# Editing a minibinder against N-acetylmuramoyl-L-alanine amidase

The surface that this 89-residue minibinder covered on its target, N-acetylmuramoyl-L-alanine amidase, consisted mostly of loops. It took in the end of a helix, the loop that followed it, a stretch rich in proline and valine near the end of the chain, and part of a separate glycine-containing loop.

Target sequence: MNKPTYIIIHCSATREDKDFTEKQIDDSHVTRGFGKWGYHYYIRKDGRVIPMRAENEVGAHDNFIVPGTNTSYNRCSIGICYEGGLDKNGKAKDTRTDAQKKAMRELVQDICHRHDIIDILGHRDTSPDKNGNGIVEKCEWMKECPCFDVKSEFTSFLPPVIVRP

Starting binder sequence: QKITKKEKKRIAKLIDELEKILIKGKEKLKKIEKKMPKIYYSSRMILIQALRLIAELKPVSKKSLKEVLESVFQFYKYNKKGLKFIFSQ

Structure prediction before any mutation:
Amino acid sequence: MNKPTYIIIHCSATREDKDFTEKQIDDSHVTRGFGKWGYHYYIRKDGRVIPMRAENEVGAHDNFIVPGTNTSYNRCSIGICYEGGLDKNGKAKDTRTDAQKKAMRELVQDICHRHDIIDILGHRDTSPDKNGNGIVEKCEWMKECPCFDVKSEFTSFLPPVIVRP
Amino acid sequence: QKITKKEKKRIAKLIDELEKILIKGKEKLKKIEKKMPKIYYSSRMILIQALRLIAELKPVSKKSLKEVLESVFQFYKYNKKGLKFIFSQ
């Protein structure tokens, strides 16, 4: 049973000049043995939000461990994937259309209203900090997905963590 | 400055106990969602802030017990009235 306390944002890692439908992603994940798409929501370039998994269903989108726990993000998060993430040359880029940006903001706000979300992260923000110095080590794709700064964009959706003198 | 193994254990125990208390607070707060929606939502924000603080404190690589206690105490002082309300439910 998924108990959402995080939102994790991904991209499909597809070129901005190509379509990548929810059926194509689902077929790809089934072919690779996932059974079905691992995200809860998919946002098409026109801003349509396609539900792919029930929110109470454990995801298959982020197998990293929540810091200080033994729990995978898959068991305690809502995974949101937007169509895109690469420019026409295959280079990482924030390719979100205005429609996608609007839909993503509204979806995140709605989820925060319905669930006790304590952080909103990009996929690249979830890999372990192996050095303990605040720098997250990243494999090639983990350096980029979802190709924009989720923390900077969405931290204001959450109550601040205030530690005052 | 590195903290001792004994200090890390005490911090982890404190954090675990605080998290359990906050989860019980969420359960208490759900009882009033329908009848006092404005107070419910403001109180829910306090609990979310507390849980966000707990999540920040869980990776205890450089924090001393003193620093952890100061953070918890300052949060309590700032939110004392709201926390007392929540836990009286």
């Amino acid at each position: 049973m998924n108990k959402p306390t995080y939102i994790i944002i991904h991209c499909s890692a597809t070129r901005e000049d190509k379509d990548f439908t929810e059926k194509q992603i689902d077929d790809s994940h089934v072919t690779r043995g996932f059974g079905k798409w691992g995200y809860h929501y998919y946002i098409r370039k026109d801003g349509r939000v396609i539900p792919m998994r029930a929110e109470n269903e454990v995801g298959a989108h982020d197998n990293f461990i929540v810091p200080g726990t033994n729990t995978s993000y898959n068991r305690c998060s809502i995974g949101i994937c937007y169509e895109g993430g690469l420019d026409k040359n295959g280079k990482a880029k924030d390719t979100r259309t205005d429609a996608q940006k609007k839909a993503m903001r509204e979806l995140v706000q709605d989820i925060c209203h319905r669930h006790d979300i304590i952080d909103i992260l990009g996929h690249r923000d979830t890999s372990p900090d192996k050095n303990g110095n605040g720098i997250v080590e990243k494999c090639e794709w983990m350096k980029e997905c979802p190709c924009f700064d989720v923390k900077s964009e969405f931290t204001s959706f959450l109550p601040p963590v205030i530690v005052r003198p | 400055q590195k903290i001792t193994k004994k200090e890390k254990k005490r911090i982890a125990k404190l954090i675990d106990e605080l998290e359990k208390i906050l989860i019980k607070g969420k359960e208490k707060l759900k009882k009033i969602e329908k009848k006092m929606p404005k107070i419910y939502y403001s109180s829910r924000m306090i609990l979310i802030q507390a849980l966000r603080l707990i999540a920040e404190l869980k990776p205890v690589s450089k924090k001393s017990l003193k620093e952890v206690l100061e953070s918890v105490f300052q949060f309590y002082k700032y939110n004392k009235k709201g926390l007392k309300f929540i836990f009286s439910q």

All structures and binding changes described here were computed predictions, not measurements. Each mutant was made from the running best, initially the starting binder, and compared with it. An edit was carried forward only if it improved the prediction.

## Around target Asp116 and Ile118

The Lys26His mutant's predicted affinity sank far below that of the running best. Lys26, in the binder's first helix, had rested against target Asp116 and formed a salt bridge with it. With histidine there, the binder could not be placed on the target with confidence. Histidine is shorter than lysine and mostly uncharged at neutral pH, so it probably could not replace that charge pairing.

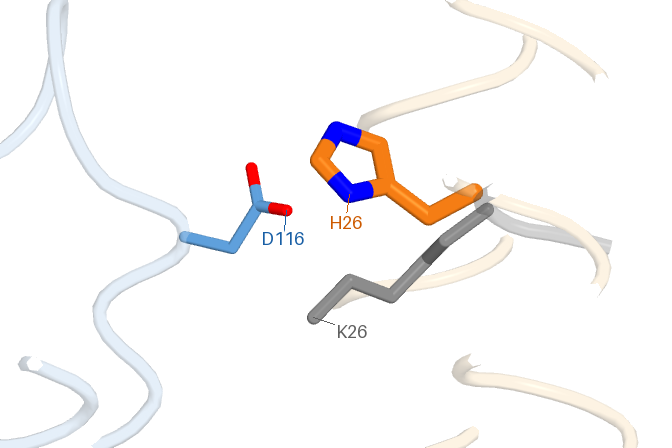
Lys26His is shown beside target Asp116, with the old side chain in gray, the new one in orange and the target in blue. Throughout, dashed lines are the polar contacts of just the one model drawn; only those that persist from model to model count as bonds in the text.

The binder with Leu51Phe roughly matched the running best in predicted binding. Leu51, in the binder's second helix, only grazed target Ile118, and phenylalanine did the same. Elsewhere, binder Lys26 lost its packing against target Asp116. The position seemed to have room for a larger hydrophobic side chain, but the ring gained no closer contact, and leucine stayed.

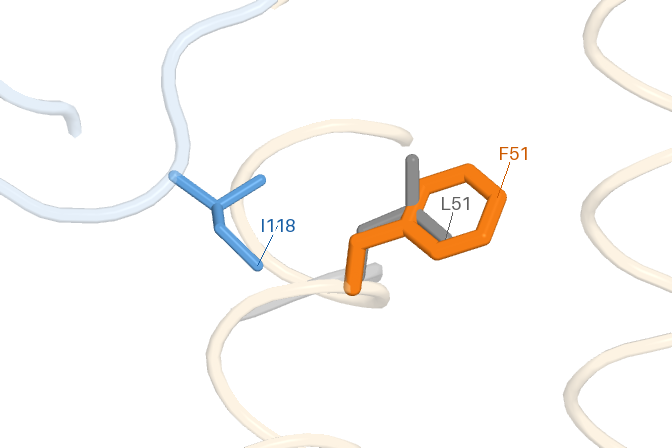
Leu51Phe is shown with target Ile118.

Modelled binding by the Ile48Asn mutant trailed that of the running best by a wide margin. Ile48, in the binder's second helix, had lain against target Asp116 and Pro159, spanning two loops of the site. The mutant had no dependable bound arrangement. Asparagine is not much smaller than isoleucine, but its amide needs hydrogen-bond partners, which probably made it a poor substitute against the nonpolar ring of a proline.

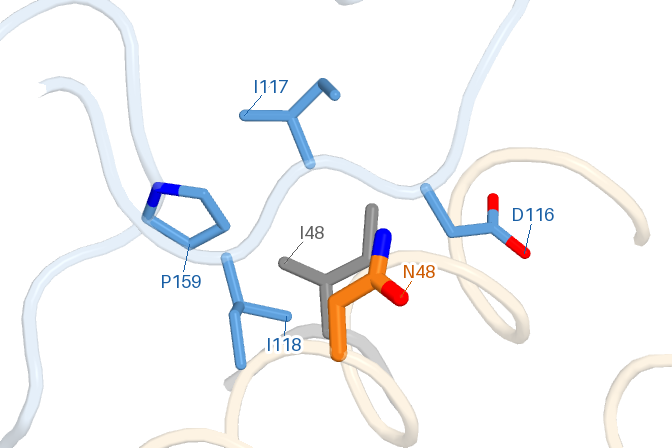
Ile48Asn is shown among target Asp116, Ile117, Ile118 and Pro159.

Leu51Glu amounted to a large downgrade to predicted binding. The binder's leucine had made only glancing contact with target Ile118, yet with glutamate no reliable complex emerged. Since phenylalanine had been tolerated here, charge was a likelier cause than size. A carboxylate would be costly to shield from water beside Ile118, and nearby target Asp116 might have repelled it.

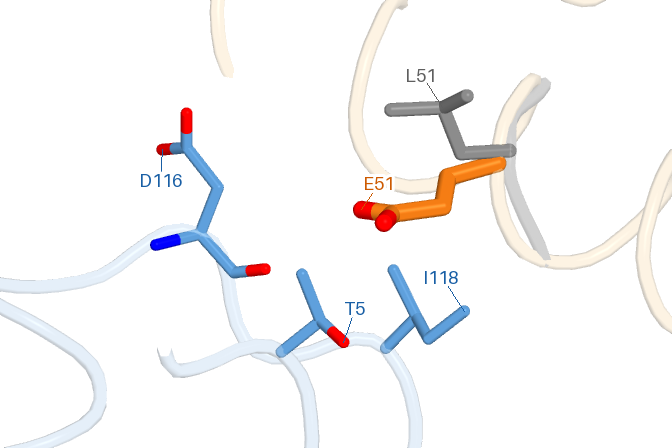
Leu51Glu is shown with target Thr5, Asp116 and Ile118.

## The helix end and the strand at target Tyr6

Once Arg44Asp was introduced, the design became a much weaker binder in the prediction. From the binder's second helix, Arg44 had hydrogen-bonded to the backbone of target Cys112, His113 and His115, and had formed a salt bridge with Asp116. Arginine suits such a site because the end of a helix exposes carbonyl oxygens to its hydrogen-bond donors. The mutant's placement was uncertain, plausibly because aspartate was short, could not donate those bonds and carried the same charge as Asp116.

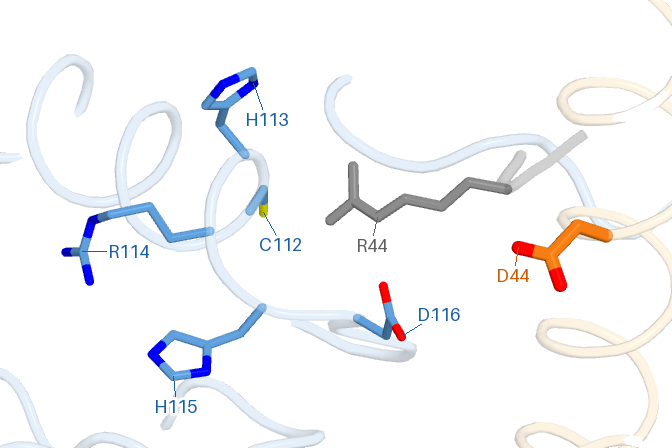
Arg44Asp is shown against the target segment from Cys112 to Asp116.

When Ala55Leu was applied to the binder, computed binding went down sharply. Ala55, farther along the binder's second helix, had just brushed target Tyr6 and Ile118. Leucine might have filled out that contact, but the mutant found no convincing fit on the target. The light original contacts did not explain so large a loss, though there may have been room only for a small side chain.

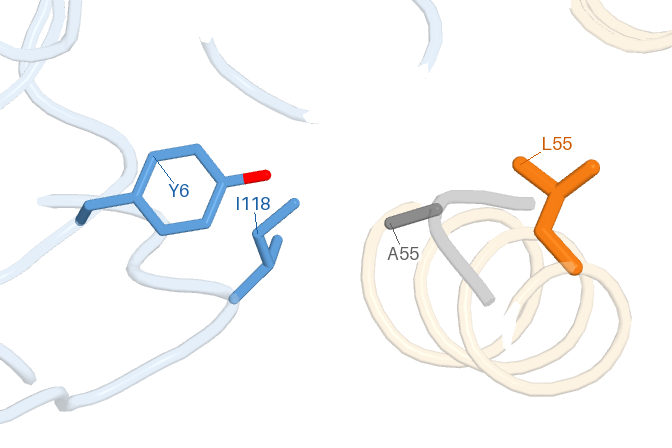
Ala55Leu is shown with target Tyr6 and Ile118.

## The backbone around target Pro159

The Gln49Leu mutant's affinity was predicted to fall far below that of the running best. Gln49, in the binder's second helix, had done two jobs, leaning on target Pro159 and hydrogen-bonding to the backbone of Pro160. With leucine, the binding mode was unresolved. Leucine could in principle cover a proline, but its side chain cannot form hydrogen bonds, so the missing polar link was the likely cost.

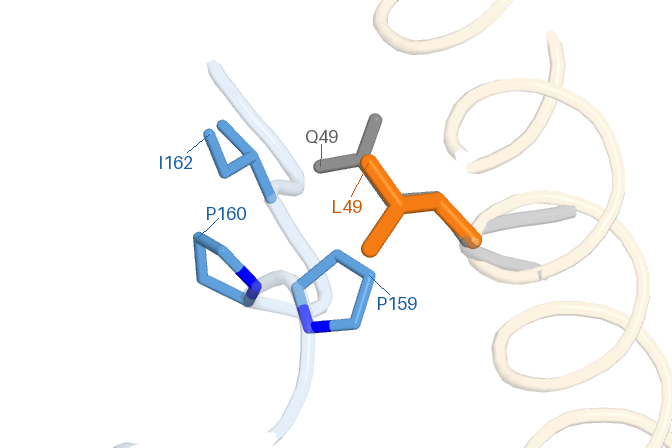
Gln49Leu is shown near target Pro159, Pro160 and Ile162.

The binder with Arg52Gln badly underperformed the running best in modelled binding. Arg52, also in the binder's second helix, had hydrogen-bonded to the backbone of target Ile118 and Pro159 while nestling against Ile118, Leu158 and Val161. No trustworthy complex was obtained with glutamine. Although glutamine can donate hydrogen bonds, it is shorter and uncharged, and it probably could not engage both target loops as arginine had.

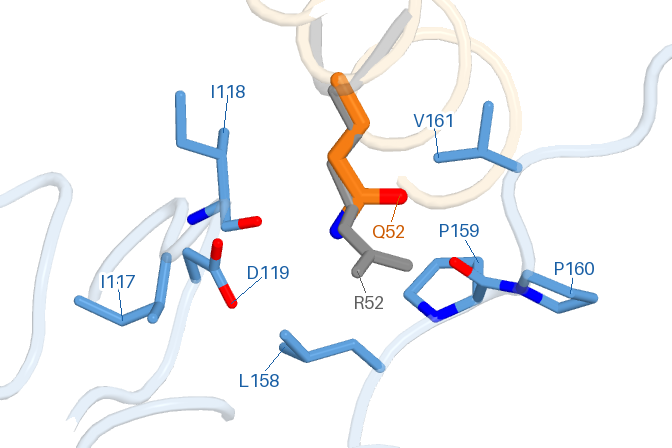
Arg52Gln is shown with target Ile117 to Asp119 and Leu158 to Val161.

## The side chains of target Asp116 and His113

Predicted binding by the Lys26Ala mutant lagged far behind that of the running best. Alanine removed both the amine that had paired with target Asp116 and most of the chain that had lain against it, and the binder's position became uncertain. Histidine had fared similarly at this first-helix site. Together, the two mutants suggested a need for lysine's reach and positive charge.

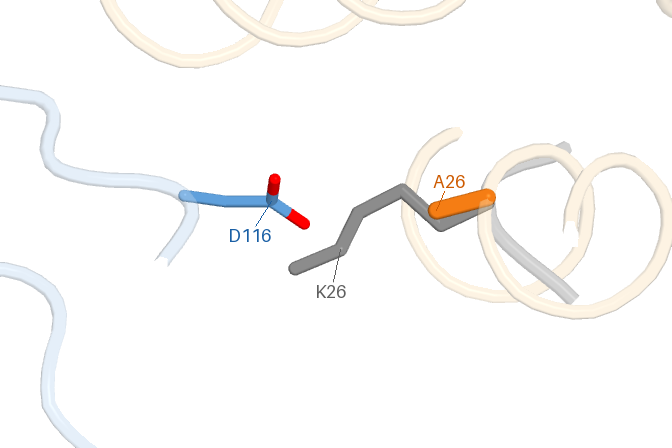
Lys26Ala is shown beside target Asp116.

Tyr41Thr counted as a major downgrade to computed binding. Tyr41, early in the binder's second helix, had sat against target His113, whereas the threonine mutant could not be reliably positioned. A small branched side chain probably could not replace the broad surface of an aromatic ring, whether that surface served the target contact or the binder's own fold.

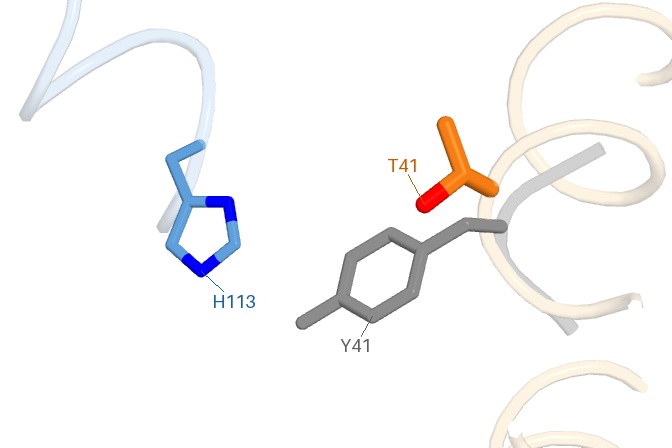
Tyr41Thr is shown with target His113.

## Beside target Val161

With Leu53Arg introduced, the design was predicted to be a far weaker binder. Leu53, in the binder's second helix, had only skimmed target Val161, and the arginine mutant gave no well-defined complex. That slight contact did not account for the result. One possibility was that a long, charged side chain sat poorly beside this hydrophobic stretch of the target. Another was that the leucine had helped hold the binder's helices together.

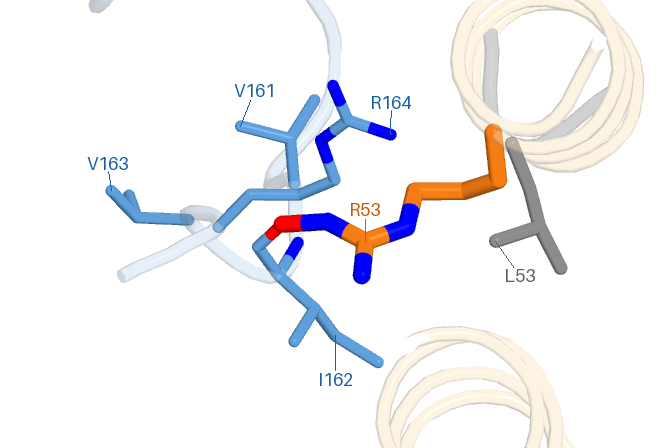
Leu53Arg is shown alongside target Val161, Ile162, Val163 and Arg164.

When Glu56Met was applied to the binder, predicted binding went up by a large margin. Glu56, late in the binder's second helix, had hardly met target Val161, but methionine settled against it. Valine offers a carboxylate no side-chain partner, whereas methionine is flexible and nonpolar and can mould itself to such a surface. The gain probably came from that packing, perhaps helped by removal of the charge. This mutant became the running best, and Met56 was carried forward.

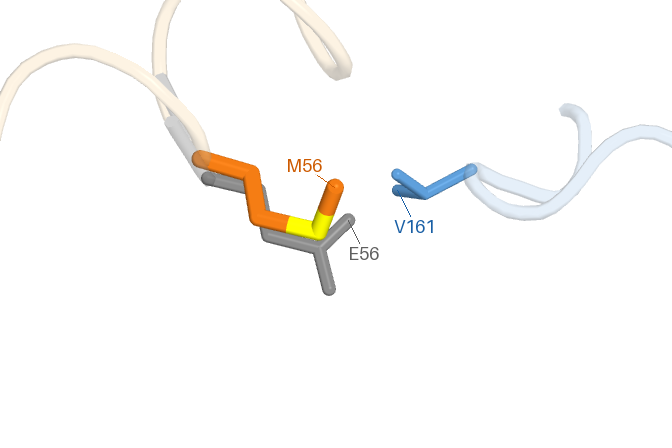
Glu56Met is shown with target Val161.

## From target Asp116 to Asp119

The Leu22Tyr mutant's predicted affinity rose above that of the running best. Leu22, in the binder's first helix, had made no consistent contact with the target. Tyrosine reached target Asp116, lay against it and formed a hydrogen bond to it. Its longer, hydroxyl-tipped side chain seemed well suited to an acidic partner.

Contacts also shifted elsewhere. Binder Leu51 closed against target Ile118 and binder Gln74 against target Ile162, while binder Arg52 lost a salt bridge that it had made with target Asp119 in the running best. The improvement may therefore have reflected some resettling of the interface as well as the new hydrogen bond. The design with both Tyr22 and Met56 became the running best.

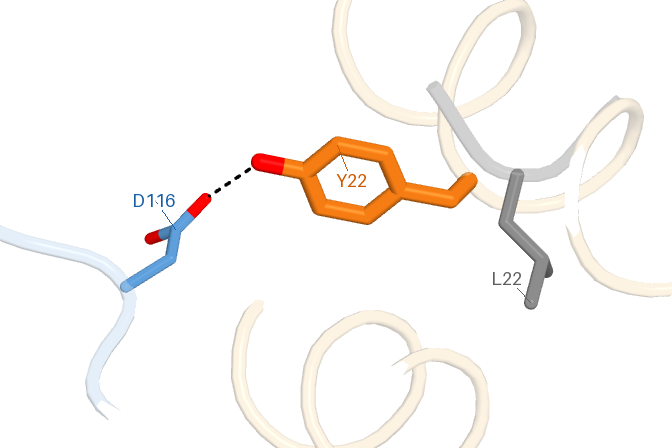
Leu22Tyr is shown beside target Asp116.

The binder with Arg52Asn was predicted to underperform the running best severely. Binder Arg52 had still been bonded to the backbone of target Ile118 and Pro159 and in contact with Ile118, Leu158 and Val161. With asparagine, no credible placement remained. Asparagine is even shorter than the glutamine tried earlier, and the simplest reading was that neither neutral amide could bridge the two loops. Tyr22 and Met56 did not make up for the loss, so arginine stayed.

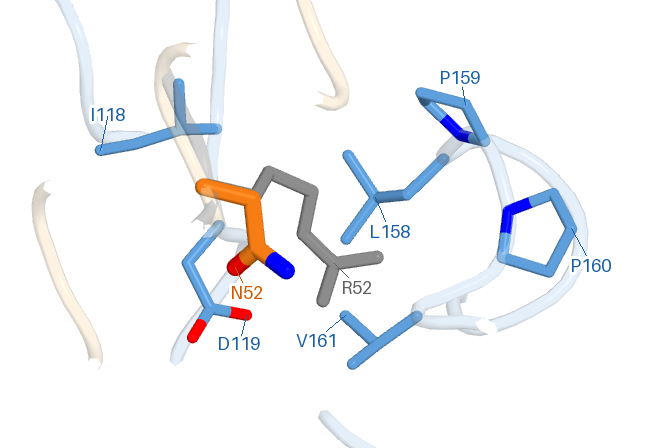
Arg52Asn is shown with target Ile118, Asp119 and Leu158 to Val161.

## Over target Ile162

Computed binding by the Tyr78Arg mutant resembled that of the running best. Tyr78, in the binder's third helix, had rested on target Ile162, and arginine kept that contact. The hydrocarbon portion of arginine can supply a packing surface, which may have let it stand in for the ring. With no clear gain, the edit was not carried forward.

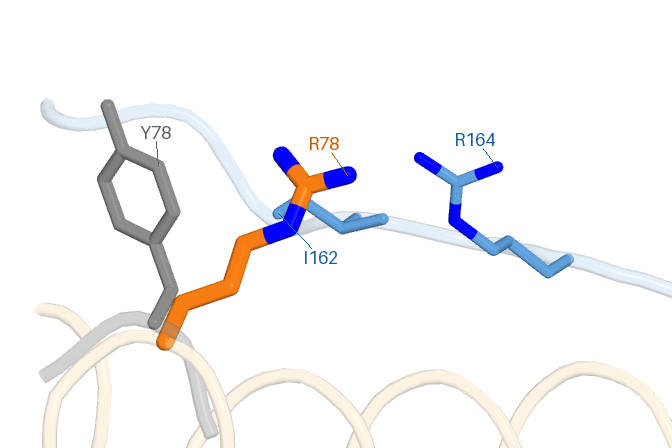
Tyr78Arg is shown with target Ile162 and Arg164.

## The interface as a whole

The best design overall carried Glu56Met and Leu22Tyr. Its predicted binding was far better than that of the starting binder, and its interface was modelled with confidence.

Final binder sequence: QKITKKEKKRIAKLIDELEKIYIKGKEKLKKIEKKMPKIYYSSRMILIQALRLIAMLKPVSKKSLKEVLESVFQFYKYNKKGLKFIFSQ

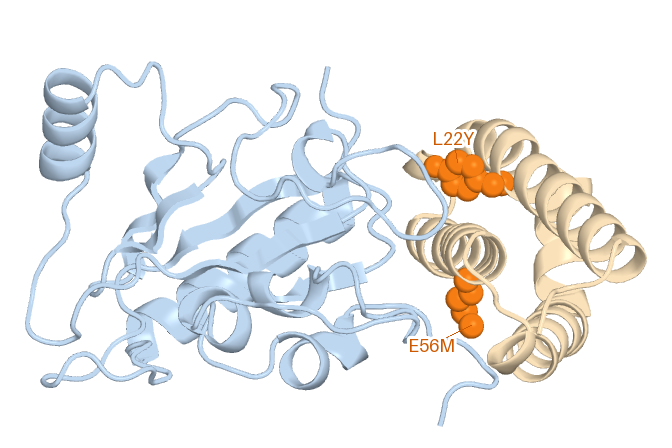
The final complex is shown with the target in pale blue, the binder in pale orange and the side chains from Leu22Tyr and Glu56Met as orange spheres.

The predictions favored a binder whose second helix carried most of the interface, with long polar side chains bonded to the target's backbone. Binder Arg44 held the helix end, Gln49 reached target Pro160, and Arg52 joined the loops at target Ile118 and Pro159. Around target Asp116, they favored positive charges and hydrogen-bond donors, supplied by binder Lys26, Arg44 and Tyr22.

Nonpolar packing surrounded those bonds. Binder Met45 and Ile48 covered target Pro159, binder Ile48 and Leu51 met target Ile118, and binder Met56 lay on target Val161. There was some latitude at binder position 51, which accepted phenylalanine, and at position 78, which accepted arginine. Tyrosine was preferred to threonine at binder position 41, although it was not among the final design's steady contacts.

The changes to avoid, by these predictions, were shortening binder Lys26, Arg44 or Arg52, removing the amide of Gln49, making Ile48 polar, and placing acidic side chains near target Asp116 or Val161. Bulk at binder Ala55 and charge at binder Leu51 or Leu53 were also disfavored, so a light contact with the target did not mean that a position was free to change.